Mutating a Minibinder Against a Bacterial Rrf2 Family Regulator

The target, a bacterial transcriptional regulator of the Rrf2 family: MRLTRAGEYAVRCILYLCNKGQGTLVSRHEIAERSNIPTLFLAKIAQQLAKKGFIEIRQGARGGFVLTKNPADISLLEVVETMIGEIYLNDCILRPETCEAHETCAVHQVWQEARRQLRATLASASMAELSRGRICPELTVMPETADPSGEAPPDEPGPPGD

The starting binder, 80 residues long: HPSPAFQARLIAKIEKARPELDELRAKIANGDISSDDALARLAEKVKELDSIEAEGATDPVKLMANQLMWETLEVIVALQ

Here is the predicted structure of the unmutated complex.
């Protein structure tokens, strides 16, 4: 199994929105440029993410996308399967009737367990958790201003010589 | 209000679009069509597939159209 371009781009889009903050409006141009997503793909990806309730699309020249669902409640599995449909590793899982012995076939049982483990792994990873991790810099550019570490004090002048 | 007969017409549009995409892929691979002409036809395919959702497709029909739409977009990106 290989993650399609649509699945890959959707993950990049959601991660970028997570780093900008839930509820923050981000322009289409910024997301496409900063996440290296072709504009045509981004348009279609956004429509499907909005239909699932992950984002809101705002129209117009000052429009863009808003992450509306809590990223802790969005799994990597949900994002991927929104784009490409339910993951199947082999035809005998997708279409069990095409294999005469699928109920007793040892190979089929191995494929079923592999699929279960793969989907469970992807389901355990929330977009909130992934957004806090390191992302391959060749694939995305993370916004610097989204760091809530608290190690950097506010840029307000402290009281003089307290 | 889409009827089963209406959904069948949407499915037929999608099923017709698949061999048309396959023919375009073959022409591109053989050099039998310019990149500009191929991009124009592929853009029409995307627009046609995109309209199926607005026409009241059910979720299974939308998934059919969506799969072919992703395949079409991949061809467009590869030409650019």

The site is a largely helical patch of the target, where the nonpolar Ala6, Pro38, Leu40, Phe41, Ile45 and Met83 lie among the polar Arg5, Lys44, Gln48 and Lys51. The starting binder meets it mainly with its third helix, which lays Met69, Trp70, Leu73, Glu74 and Val77 against the surface. Every structure and every effect on binding described here is a computed estimate, and none has been measured. Each mutant is made from the working design, the best binder so far, and compared with it.

1. Swap in Met69 to Glu and Trp70 to Tyr, both on helix 3, and the binder is predicted to end up stronger. Met69 only rests against target Lys44, whereas glutamate keeps that contact and adds a salt bridge. Tyr70 loses tryptophan's contact with target Ile45, but still packs against Ala6, Phe41, Lys44 and Met83 and hydrogen bonds to the Met83 backbone. Binder Asn66 also gains packing and a hydrogen bond with target Lys44. Better pairing of this lysine is a plausible cause, although the two mutations cannot be judged separately. Both enter the working design.

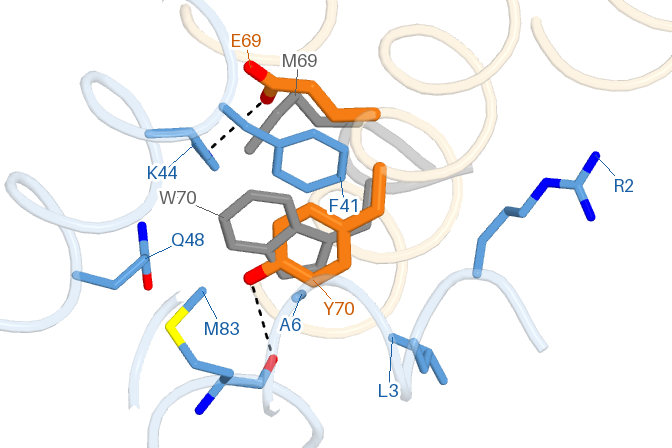
Trp70 to Tyr and Met69 to Glu near target Phe41, Lys44 and Met83, with old side chains in gray, new ones in orange and target residues in blue. Here and below, any dashes link polar atoms that lie close in one sampled model; the description keeps to bonds found in a majority of the models.

2. Binding strength for the mutant with Leu73 to Tyr, Glu74 to Asp and Val77 to Lys, all on helix 3, is predicted to be far lower than for the working design. Originally Leu73 touches target Leu40 and Phe41, Glu74 touches Arg5 and Phe41, and Val77 touches Pro38. The mutant cannot be placed reliably, so its contacts are unknown. Bringing a hydroxyl and a charge to a mostly nonpolar patch may be costly. The mutations are discarded.

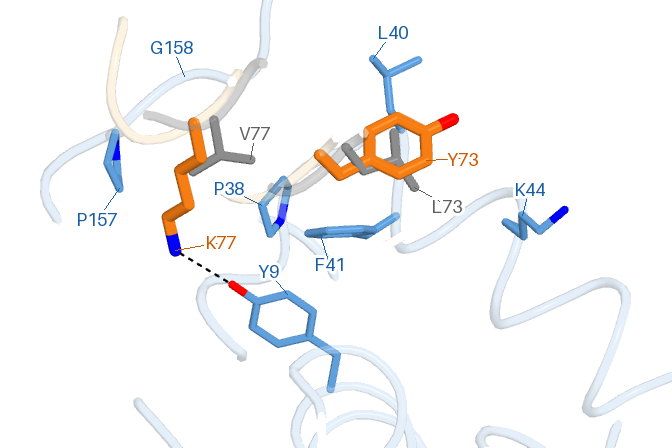
Leu73 to Tyr and Val77 to Lys, with target Pro38, Leu40, Phe41 and Lys44.

3. With Gln67 to Phe and Tyr70 to Asp, the modelled affinity sinks below that of the working design. Gln67, on helix 3, has no lasting contact with the target, while Tyr70 is at the center of the interface. The new binding mode is uncertain, but a short, charged aspartate seems a poor substitute for a ring lying against target Ala6, Phe41 and Met83. Neither mutation is kept.

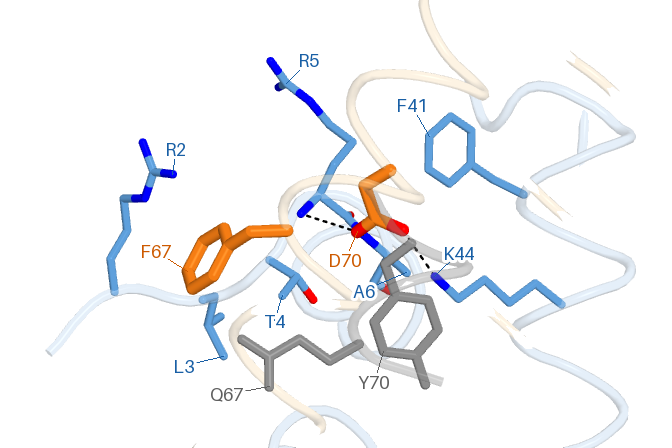
Tyr70 to Asp and Gln67 to Phe, with target Arg5, Ala6, Phe41 and Lys44.

4. Swap in Asn66 to Tyr, on helix 3, and the expected result is a weaker binder. The small asparagine amide hydrogen bonds to target Lys44 and Gln48. No dependable arrangement emerges for the mutant, but a bulky ring probably cannot reproduce those bonds in the same space. Asn66 stays.

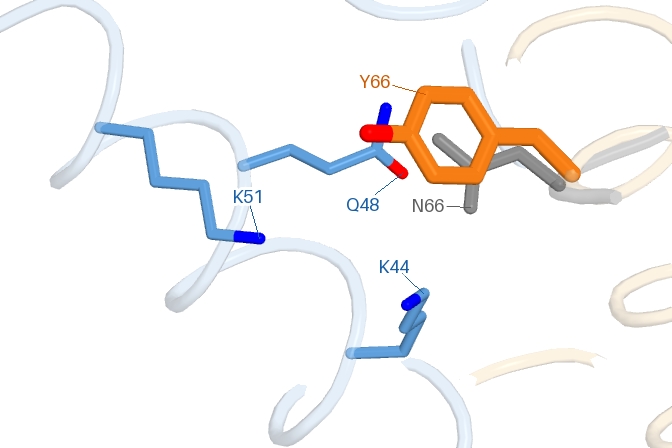
Asn66 to Tyr, with target Lys44, Gln48 and Lys51.

5. Computed binding strength for the Glu53 to Gln, Glu74 to Asp mutant is lower than for the working design. On helix 2, the salt bridge from Glu53 to target Lys51 becomes a hydrogen bond from a neutral amide. On helix 3, Asp74 still meets target Phe41 but, being one carbon shorter, no longer reaches Arg5. Either of these conservative changes could account for the loss, and both are dropped.

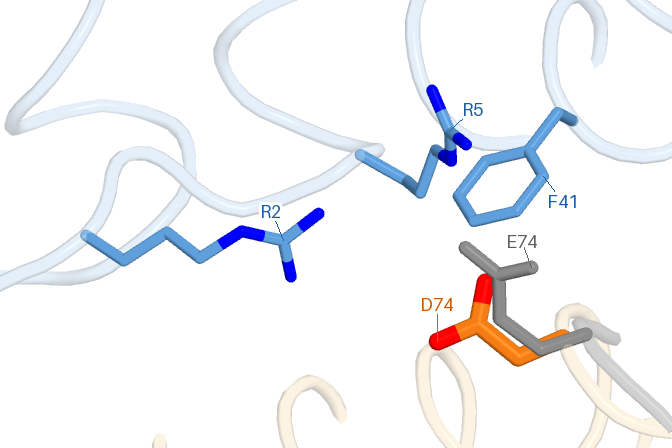
Glu74 to Asp, with target Arg2, Arg5 and Phe41.

6. With Asn66 to Leu and Tyr70 to Lys, predicted affinity falls far below that of the working design. The complex is too uncertain to inspect. Leucine, however, has no side-chain group to form the hydrogen bonds of Asn66, and lysine replaces the central ring with a positive charge near target Lys44. Both changes seem ill suited to the site, and neither is retained.

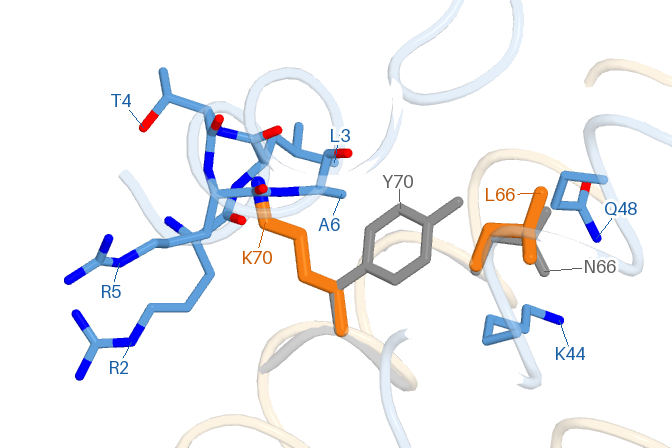
Tyr70 to Lys and Asn66 to Leu, laid onto the earlier design's pose, with target Ala6, Lys44 and Gln48.

7. Swap in Glu71 to Gln and the binder is predicted to end up much weaker. Glu71 lies on helix 3 without a persistent target contact, yet exchanging its acid for an amide leaves the binder with no well-defined placement. The contacts do not explain this result. The glutamate remains.

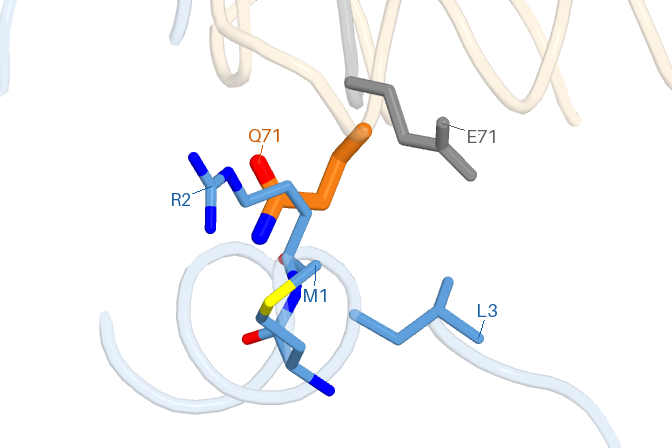
Glu71 to Gln, laid onto the earlier design's pose, with target Met1, Arg2 and Leu3.

8. Binding strength for the mutant with Asp50 to Lys, Tyr70 to Phe and Leu73 to Phe seems, in the model, far lower than for the working design. Asp50, on helix 2, forms a salt bridge with target Lys44, so lysine would turn attraction into repulsion. Phe70 lacks the hydroxyl that can hydrogen bond to the target backbone, and Phe73 enlarges the side chain facing target Leu40 and Phe41. With three changes and no trustworthy structure, the loss cannot be assigned to any one. The set is rejected.

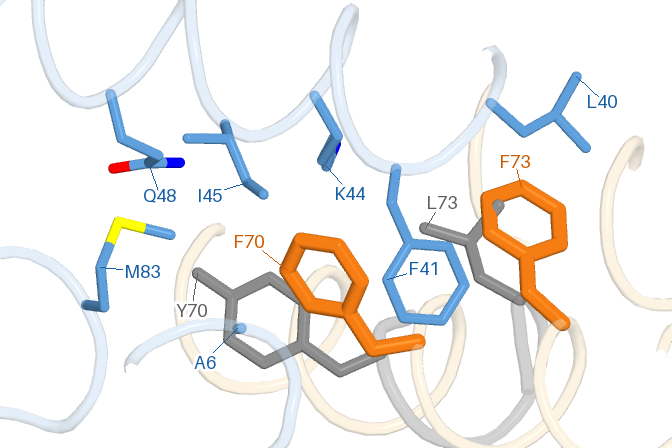
Tyr70 to Phe and Leu73 to Phe, with target Leu40, Phe41, Lys44 and Met83.

9. With Glu53 to Phe, Gln67 to Glu and Glu71 to Ile, affinity is expected to drop far below that of the working design. The mutant's placement is unresolved. Phe53 cannot form the salt bridge to target Lys51, and although positions 67 and 71 have no regular target partners, the acid whose removal was costly in mutant 7 is gone again. Either loss may contribute, and the working design is unchanged.

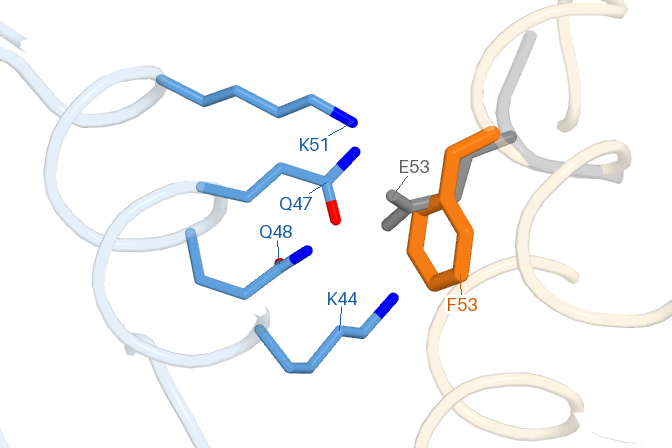
Glu53 to Phe, laid onto the earlier design's pose, with target Lys44, Gln47, Gln48 and Lys51.

10. Swap in Tyr70 to Ser and the prediction is a much weaker binder. Serine keeps a hydroxyl but lacks the ring that covers target Ala6, Phe41, Lys44 and Met83, and no convincing complex is found. Because this mutation stands alone, it suggests that a hydroxyl is insufficient here without the bulk and reach of an aromatic side chain. Tyr70 stays.

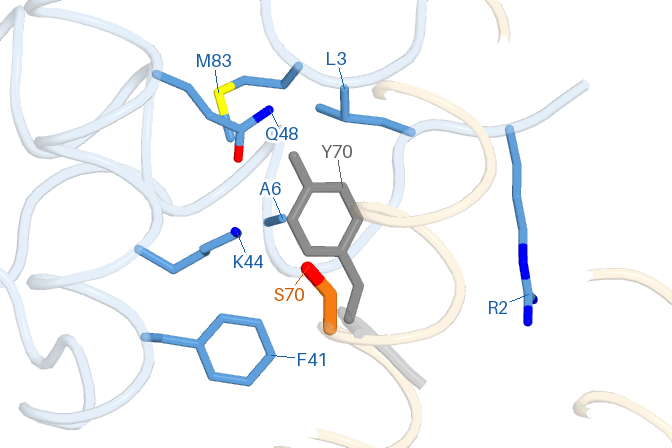
Tyr70 to Ser, with target Ala6, Phe41, Lys44 and Met83.

11. Predicted binding strength for the mutant with Asp50 to Leu, Thr58 to Asp and Glu74 to Asp is lower than for the working design. Leucine removes a charged partner of target Lys44, and aspartate again shortens the side chain facing target Arg5 and Phe41. Thr58 sits in a loop with no consistent target contact. How the mutant docks is unclear, so the individual costs are unknown. None of the three is kept.

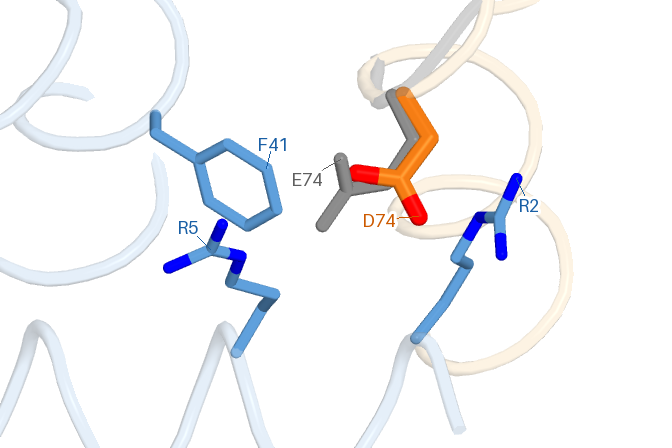
Glu74 to Asp, laid onto the earlier design's pose, with target Arg2, Arg5 and Phe41.

12. With Asp36 to Lys, Pro60 to Lys and Leu73 to Phe, the computed affinity rises far above that of the working design. Positions 36, on helix 2, and 60, on helix 3, make no sustained target contact before or after. Phe73 keeps leucine's packing against target Leu40 and Phe41 and extends it to Lys44. Meanwhile binder Glu53 loses its bridge to target Lys51, and binder Val77 leaves target Pro38. Fuller coverage by the larger ring is a likely benefit, but the lysines may help indirectly. The result also suggests that Phe73 was not the main problem in mutant 8. All three mutations join the working design.

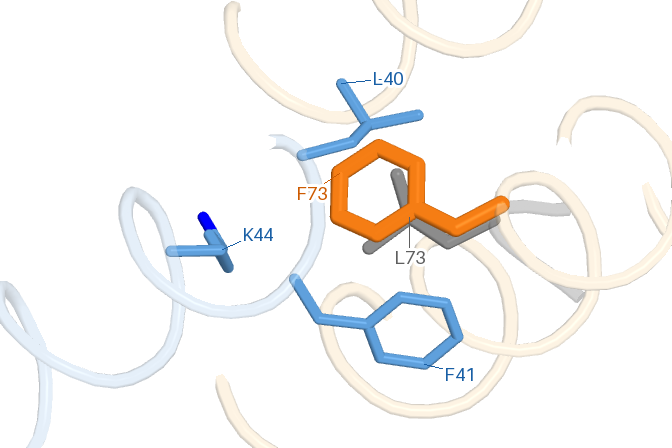
Leu73 to Phe, with target Leu40, Phe41 and Lys44.

13. Swap in Glu74 to His and the modelled binder ends up weaker. In the current working design Glu74 packs against target Phe41, whereas histidine only grazes Phe41 and Arg5. The rigid ring may fit less well than the flexible glutamate chain, and it gives up a negative charge near the arginine. Glu74 is retained.

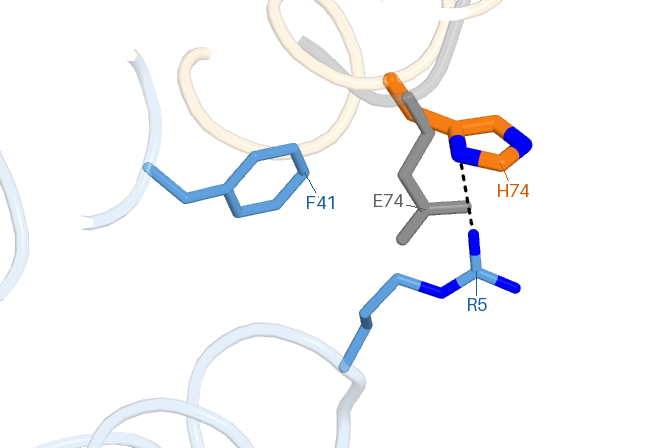
Glu74 to His, with target Arg5 and Phe41.

14. Binding strength for the Ile76 to Lys mutant is predicted to be far lower than for the working design. Ile76, near the end of helix 3, makes a hydrophobic contact with target Leu40. The mutant has no reliable orientation on the target, but leucine offers nothing to compensate a charged amine, which probably explains the loss. Ile76 stays.

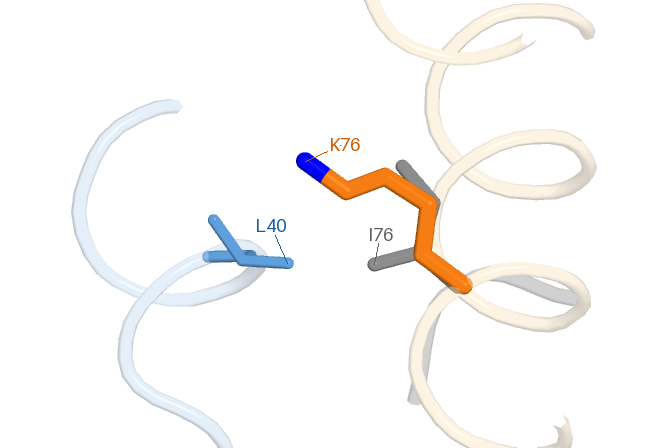
Ile76 to Lys, with target Leu40.

15. With Asp59 to Glu, the predicted affinity stays about level with that of the working design. Asp59, at the start of helix 3, only brushes target Lys51, and the longer glutamate reaches it to form a salt bridge. Binder Val77 regains target Pro38, while binder Asn66 stops packing against target Gln48. These changes may cancel, and a salt bridge exposed to water often adds little. The mutation is not adopted.

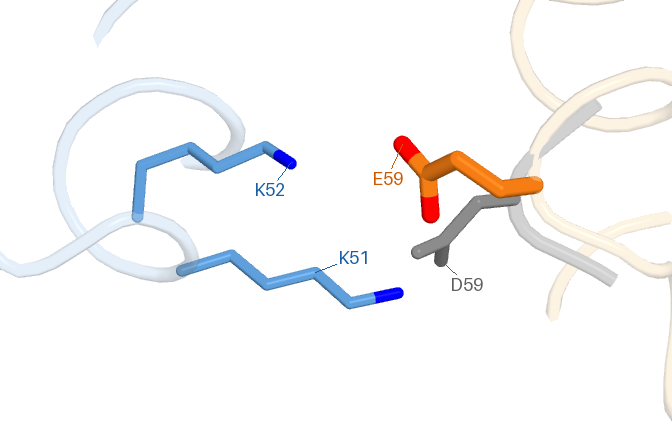
Asp59 to Glu, with target Lys51 and Lys52.

16. Swap in Lys62 to Thr, on helix 3, and the binder is expected to end up stronger. Lys62 holds a positive charge close to target Lys51, while the short, neutral threonine has no steady contact with the target. Binder Glu53 also switches its salt bridge from target Lys44 to Lys51. The gain probably comes from relieving repulsion, so a side chain can help without forming a contact of its own. Thr62 enters the working design.

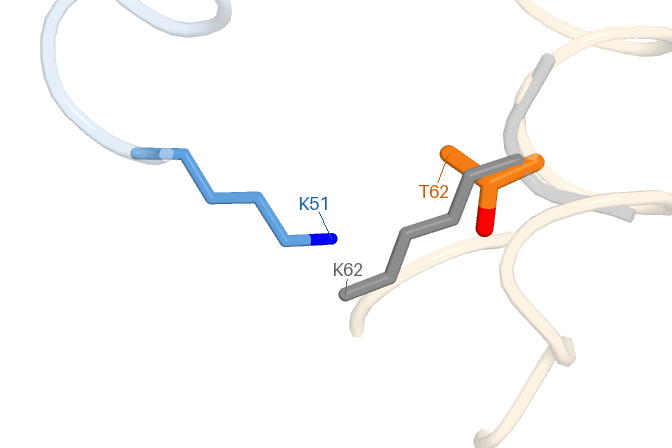
Lys62 to Thr, with target Lys51.

17. Computed binding strength for the mutant with Tyr70 to Phe, Phe73 to Leu and Glu74 to Gln is far lower than for the working design. By now Tyr70 hydrogen bonds to target Gln48 and the Ile45 backbone. Phe70 loses both bonds, along with packing against Gln48 and Met83. Leu73 no longer reaches target Lys44, and Gln74 keeps its contact with Phe41 but carries no charge. Binder Ile76 also leaves target Leu40. New contacts from binder Leu63 to target Gly85 and from binder Asn66 to target Gln48 apparently do not compensate. The three mutations, whose effects cannot be separated, are discarded.

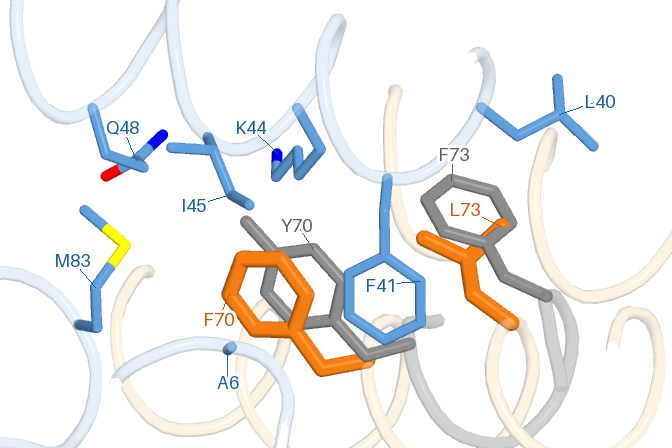
Tyr70 to Phe and Phe73 to Leu, with target Leu40, Phe41, Lys44, Ile45, Gln48 and Met83.

18. With Glu74 to Ile, the predicted affinity sinks below that of the working design. Both side chains pack against target Phe41, so the contacts alone do not explain the difference. Glutamate's charge may suit the neighborhood of target Arg5, even without a salt bridge. Glu74 remains.

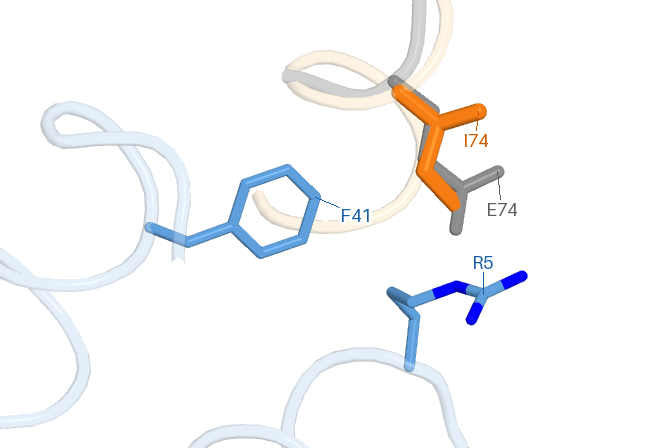
Glu74 to Ile, with target Arg5 and Phe41.

The best design overall is mutant 16, which carries Asp36 to Lys, Pro60 to Lys, Lys62 to Thr, Met69 to Glu, Trp70 to Tyr and Leu73 to Phe. It is predicted to bind far more strongly than the starting binder, and its interface is modelled with confidence.

Its sequence: HPSPAFQARLIAKIEKARPELDELRAKIANGDISSKDALARLAEKVKELDSIEAEGATDKVTLMANQLEYETFEVIVALQ

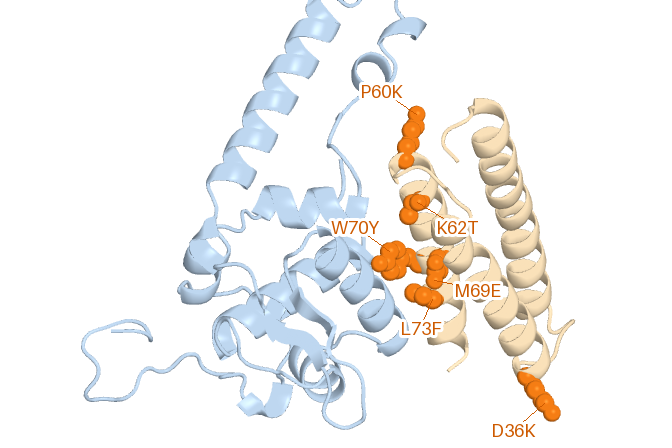
The whole final complex, with the target in pale blue, the binder in pale orange and side chains that differ from the start as orange spheres.

Against this target, the predictions favor a hydrophobic center on the binder's third helix. Position 70 does best with tyrosine, whose ring packs against target Ala6, Phe41, Lys44, Ile45 and Met83 while it hydrogen bonds to Gln48 and the Ile45 backbone. Phenylalanine at 73 spans target Leu40, Phe41 and Lys44, and isoleucine at 76 adds a nonpolar contact with Leu40.

Around this center, the predictions favor acidic and small polar side chains. Binder Asp50, Glu69 and Asn66 engage target Lys44, and binder Glu53 and Asp59 pair with target Lys51. Glutamate is preferred at 74, beside target Phe41, and also at 71, for reasons the contacts do not reveal. The changes to avoid are a small or charged residue at 70, a bulky ring at 66, lysine at 76, loss of the acids that face the target's lysines, and a positive charge at 62 next to target Lys51.